Interviewer: The target is an LptF/LptG family permease from Gammaproteobacteria: MWHRQGDEYIHINAVQPGGKLTGVTRYVFDDQQRLLRSSFAQQALYQDGYWLLEDVVYTDLQERSTSTAQASSERWDVEISPQ

The starting minibinder is: QKYLDFNNISPEAALKFFRSERKHHRKQKKYYKANGYEVDDEDDEEVMPPPVARAIKNNLRGMSLSDLKELAKEAKKEGLFVAYRIVQQIIDAR

In silico complex, binder last:
């Protein structure tokens, strides 16, 4: 499943019952339609009006380097229904 | 053109990005297979949707032809076939 919102292009491997998404990939673009960041989250859990991404890895593209970062969780305000 | 108004990613940085993308694709494929989803054995590579592929081409647009050829060579050597196709498309367009 693919979803676009704002400056992001989003891929979801599976939608599961109970407000759960698995395998969430996000591609973030700049205003010149270049890729700034990709990220992969193992899952997203629906909370009260937002999603909580879990076990997130980021890959940031820069002029002369590519760097990585991690977060155990990230709040994600996306217009995807938990249903 | 001596100065560019957009990001010029280096061949090394591009390789690091493509390696990371392949790693995550393989992890997703392994997760799909473990959860009972059918996986095509022929597709060991990440499938890059056209909007994302276009964005990556924009990141690589400022790279010299010699650097693009080196990047394609290293991508093919490492089995980064999605990367190879994207880079080769840029080379072919020149």
């Amino acid at each position: 499943m693919w979803h676009r919102q704002g400056d992001e292009y989003i891929h979801i491997n599976a939608v599961q019952p109970g407000g759960k998404l698995t395998g969430v990939t996000r591609y973030v673009f700049d205003d010149q339609q270049r890729l700034l960041r990709s990220s992969f989250a193992q899952q997203a859990l629906y909370q009260d009006g937002y999603w909580l991404l879990e076990d997130v890895v980021y890959t940031d593209l820069q002029e002369r380097s590519t760097s990585t970062a991690q977060a155990s969780s990230e709040r994600w305000d996306v217009e995807i229904s938990p249903q | 053109q001596k100065y560019l108004d957009f990001n010029n990613i280096s061949p090394e940085a591009a390789l690091k990005f493509f390696r990371s993308e392949r790693k995550h694709h393989r992890k997703q494929k392994k997760y799909y297979k473990a959860n009972g989803y059918e996986v095509d054995d022929e597709d060991d590579e990440e499938v890059m949707p056209p909007p994302v592929a276009r964005a990556i081409k924009n990141n690589l647009r400022g790279m010299s032809l010699s650097d693009l050829k080196e990047l394609a060579k290293e991508a093919k050597k490492e089995g980064l076939f999605v990367a190879y196709r994207i880079v080769q498309q840029i080379i072919d367009a020149r």

Designer: All structures and binding effects here are computed predictions, not measurements.

Interviewer: What happens with binder substitutions Ala13 to Glu and Lys16 to Glu?

Designer: Both sit in the first helix and hydrogen-bond to target Thr66, with Ala13 also against Ser65. The pair is expected to hurt badly. No reliable binding arrangement emerges; perhaps the added negative charge suits a site near target Glu63 poorly.

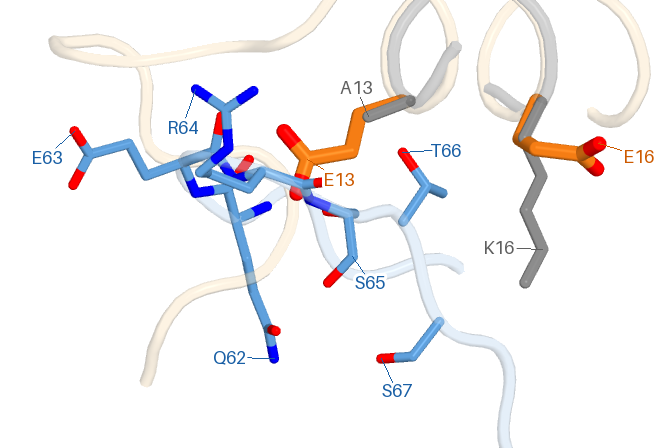
Ala13 to Glu and Lys16 to Glu, overlaid on the earlier pose near target Ser65 and Thr66, with old side chains gray, new ones orange and target residues blue. The close-ups each come from a single predicted structure, whose polar contacts are dashed; the text counts only contacts that most of the models share.

Interviewer: And Phe17 to Val?

Designer: That first-helix ring rests against target Leu35, Thr59 and Leu61. Computed binding drops sharply, and the pose becomes uncertain. Valine is probably too short to cover this largely hydrophobic patch.

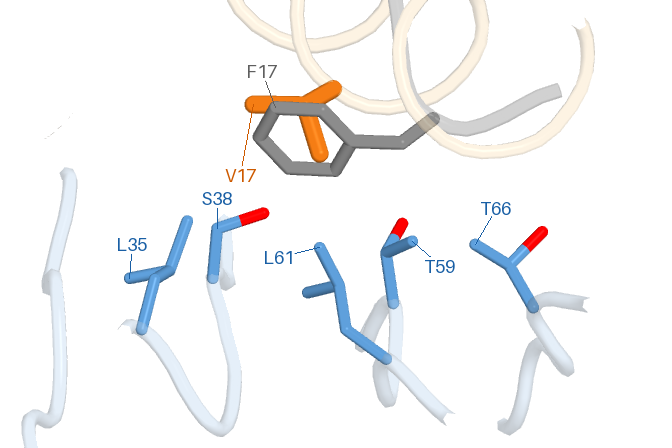
Phe17 to Val near target Leu35, Thr59 and Leu61.

Interviewer: What about Glu46 to Phe?

Designer: This loop residue has no lasting target contact. The prediction is about level, so the starting design stays. Phenylalanine finds no steady partner either, which likely explains it.

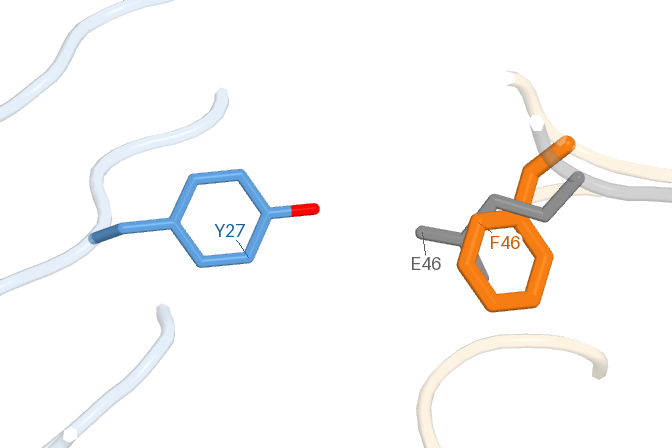
Glu46 to Phe near target Tyr27.

Interviewer: Take Asp5 to Asn, Phe17 to Leu, Ser20 to Asn and Pro49 to Asp together.

Designer: Asp5 is free of the target, Phe17 covers its patch, Ser20 hydrogen-bonds to target Thr59, and loop residue Pro49 touches target Trp2 and Tyr9. This mutant comes out far behind in the prediction. It has no dependable pose; losing the ring is a plausible cause, but isn't isolated.

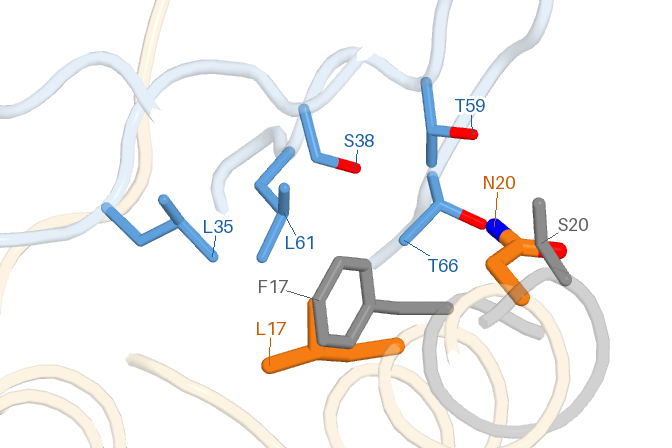
Phe17 to Leu and Ser20 to Asn near target Leu35, Thr59 and Leu61.

Interviewer: How does Phe6 to Lys fare?

Designer: Phe6, in the opening loop, only grazes target Arg34. Computed binding goes up, making this the best design so far. Lysine makes no steady contact, but binder Tyr32 trades its hydrogen bond to target Asn13 for contact with Gly23, and binder Tyr37 reaches target Gln16. The benefit may be indirect.

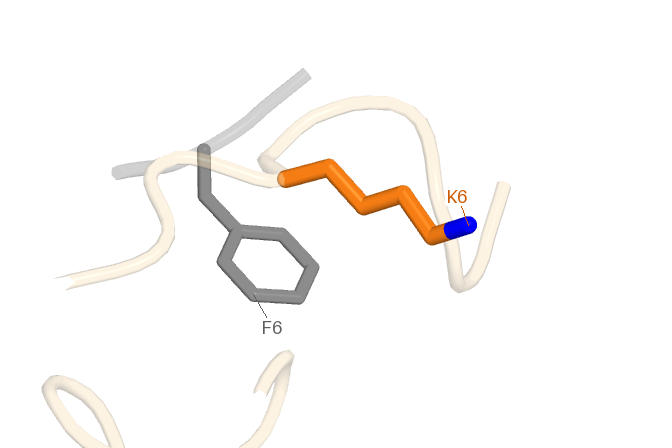
Phe6 to Lys, with the old binder overlaid on the new pose and no target residue close enough to draw.

Interviewer: With Lys6 kept, what do Ile9 to Met and Asn59 to Trp do?

Designer: Loop residue Ile9 touches target Leu61. Asn59, in the second helix, meets target Arg34, Leu35 and Leu61 and hydrogen-bonds to Leu35's backbone. The mutant is far inferior by the score. Methionine shifts to Arg64 and tryptophan keeps only Leu61, suggesting that bulk cannot replace the hydrogen bond.

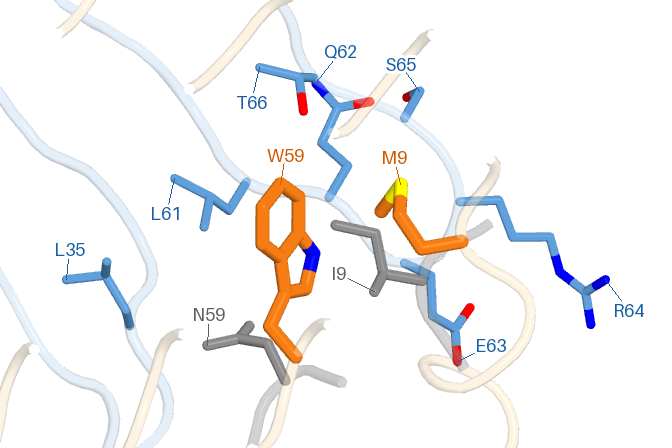
Ile9 to Met and Asn59 to Trp near target Leu35, Leu61 and Arg64.

Interviewer: And Asn8 to Phe, Phe17 to Met, Gln28 to Ile and Ile56 to Leu?

Designer: Asn8 brushes target Glu63 and Arg64, while Phe17 and Ile56 share target Leu35. Gln28, in the first helix, touches target Phe40 and hydrogen-bonds to Ala41's backbone. Computed binding falls steeply, with no trustworthy pose. The ring is gone again, and isoleucine cannot form that bond, so either could contribute.

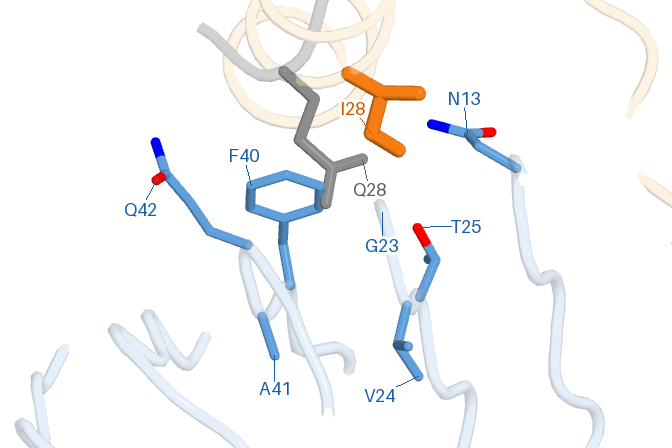
Gln28 to Ile near target Phe40 and Ala41.

Interviewer: What about Glu21 to Leu?

Designer: From the first helix, Glu21 hydrogen-bonds to target Ser38 and lies against Phe40. The substitution is expected to hurt. Leucine touches target Tyr27 instead, and probably loses out because it cannot pair with the serine hydroxyl.

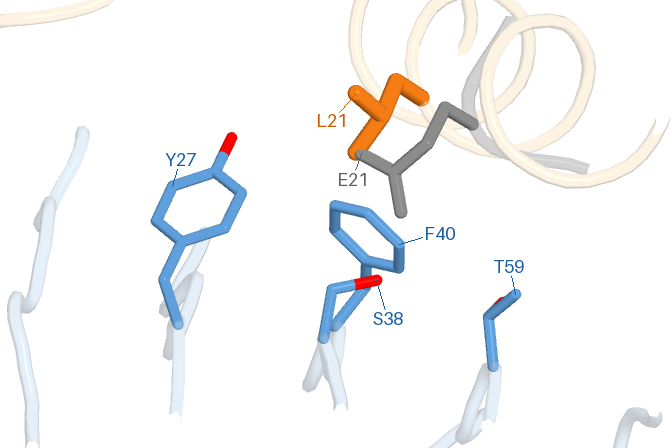
Glu21 to Leu near target Tyr27, Ser38 and Phe40.

Interviewer: And Met48 to Asp with Val52 to Leu?

Designer: Loop residue Met48 skims target Tyr27; Val52, in the second helix, nestles among target Tyr9, Tyr27 and Phe29. The pair comes out behind in the prediction. Aspartate has no steady contact and leucine retains only Tyr27, so its shape may fit this aromatic cluster poorly.

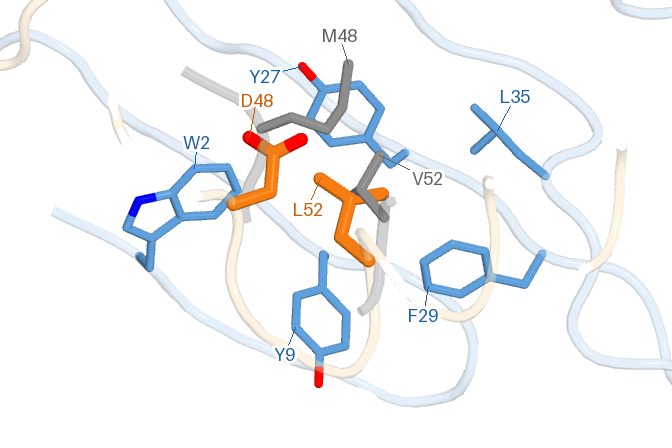
Met48 to Asp and Val52 to Leu near target Tyr9, Tyr27 and Phe29.

Interviewer: Consider Asp5 to Ser, Tyr32 to Phe, Glu46 to Asp and Val52 to Ile.

Designer: Asp5 and Glu46 hardly reach the target. Tyr32, in the first helix, lies on target Asn13 and Gly23, and Val52 sits in the cluster. The mutant is superior by the score and becomes the best design so far. Phe32 adds target Thr22, while Ile52 keeps the cluster and adds Trp2. Isoleucine retains valine's branching near the backbone, which may suit it, though no substitution earns credit alone.

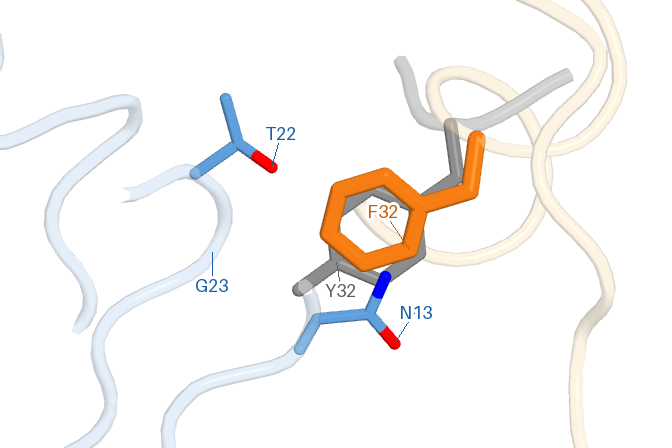
Tyr32 to Phe near target Asn13, Thr22 and Gly23.

Interviewer: On that design, what about Ala13 to Val and Asn59 to Ala?

Designer: Ala13 sits against target Ser65 and bonds through its backbone to Thr66; Asn59 bonds to target Leu35. Computed binding goes far down. Valine touches Arg64 and Ser65 without the Thr66 bond, and Ala59 loses steady contact. Losing these anchors probably matters.

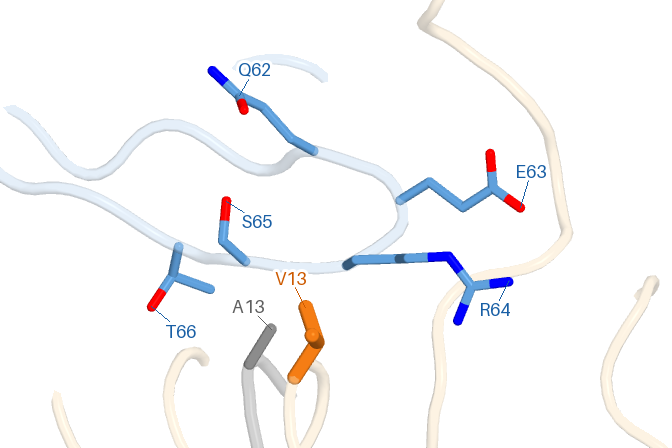
Ala13 to Val near target Arg64, Ser65 and Thr66.

Interviewer: And Asn7 to Thr, Gln28 to Met, Val47 to Phe and Ile56 to Phe?

Designer: Here Asn7, Gln28 and Val47 touch the target only lightly, and Ile56, in the second helix, meets target Leu35. The set is expected to hurt greatly. Thr7 reaches target Glu63, Met28 meets Gly23 and Gln42, and Phe47 finds nothing steady. Phe56 moves to target Leu61, perhaps disturbing neighboring packing, but the cause remains unclear.

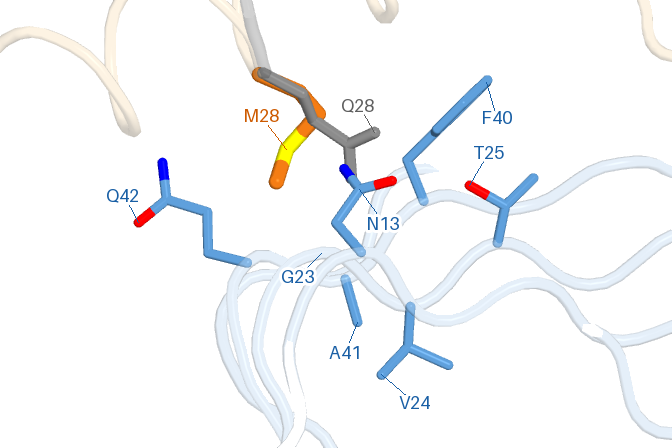
Gln28 to Met near target Gly23, Phe40 and Gln42.

Interviewer: What do Ser10 to Pro and Ala13 to Lys do?

Designer: Loop residue Ser10 shares a backbone hydrogen bond with target Glu63, and Ala13 adjoins target Ser65 and Thr66. The prediction puts this mutant far behind. Proline, which lacks a backbone NH, loses that bond and touches Arg64. Lysine keeps the Thr66 bond but leaves Ser65, hinting that a small residue fits better.

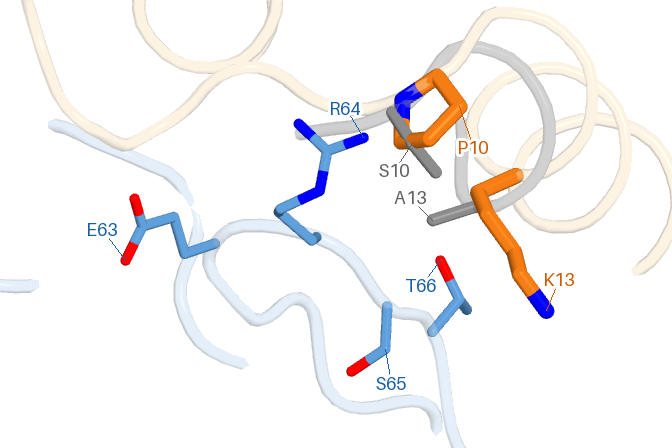
Ser10 to Pro and Ala13 to Lys near target Glu63, Ser65 and Thr66.

Interviewer: And Pro51 to Ile?

Designer: Early in the second helix, Pro51 leans on target Tyr9. The mutant is inferior by the score. Isoleucine still touches Tyr9, but binder Ile52 loses target Trp2. Proline's rigidity may help position the helix.

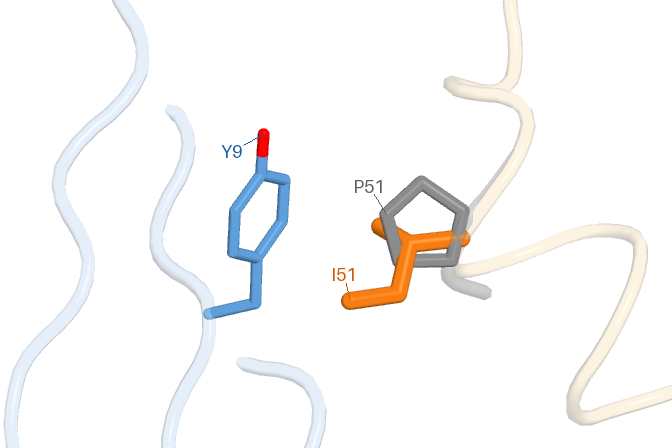
Pro51 to Ile near target Tyr9.

Interviewer: What about Met48 to Phe with Pro49 to His?

Designer: Met48 now has no steady contact, and Pro49 touches target Trp2. Computed binding rises, giving a new best design so far. Phe48 grazes target Tyr27, while His49 meets both Trp2 and Tyr9, plausibly a good match between aromatic rings. Elsewhere, binder Tyr31 gains a hydrogen bond to target Gln43, so the credit is uncertain.

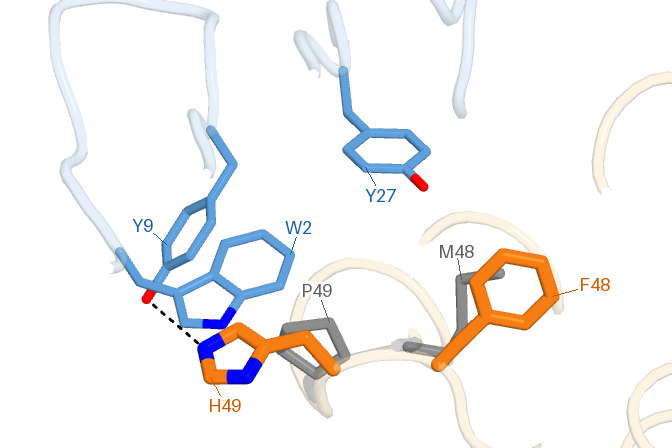
Met48 to Phe and Pro49 to His near target Trp2, Tyr9 and Tyr27.

Interviewer: From there, how does Glu21 to Gln fare?

Designer: Glu21 hydrogen-bonds to target Tyr27 and Ser38 and touches Phe40. The substitution is expected to hurt. Glutamine keeps only the Ser38 bond, suggesting that a carboxylate serves these hydroxyls better.

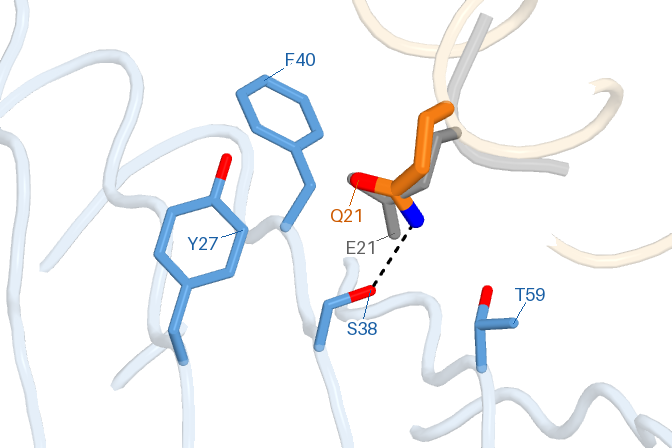
Glu21 to Gln near target Tyr27, Ser38 and Phe40.

Interviewer: Which design is best overall?

Designer: The one carrying Ser5, Lys6, Phe32, Asp46, Phe48, His49 and Ile52. It comes out far ahead of the start in the prediction, with a confidently modelled interface: QKYLSKNNISPEAALKFFRSERKHHRKQKKYFKANGYEVDDEDDEDVFHPPIARAIKNNLRGMSLSDLKELAKEAKKEGLFVAYRIVQQIIDAR

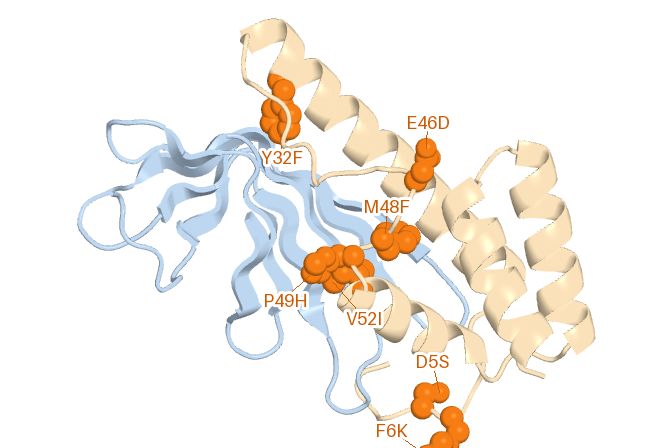
The final complex, with the target pale blue, the binder pale orange and side chains that differ from the start as orange spheres.

Interviewer: What does this target want from a binder?

Designer: The predictions favor hydrophobic coverage framed by hydrogen bonds. Single substitutions support the binder's aromatic Phe17 over target Leu35 and Leu61, acidic Glu21 beside target Tyr27 and Ser38, and rigid Pro51 against target Tyr9. They also favor lysine over phenylalanine at binder position 6.

Evidence from combined substitutions is less certain. It points to binder Ser10 and a small Ala13 along target Glu63 to Thr66, Asn59 bonding to target Leu35's backbone, Phe32 by target Thr22, and His49 and Ile52 on the target's aromatic cluster. Avoid shrinking Phe17, neutralizing Glu21, enlarging Ala13 or giving up Asn59's amide.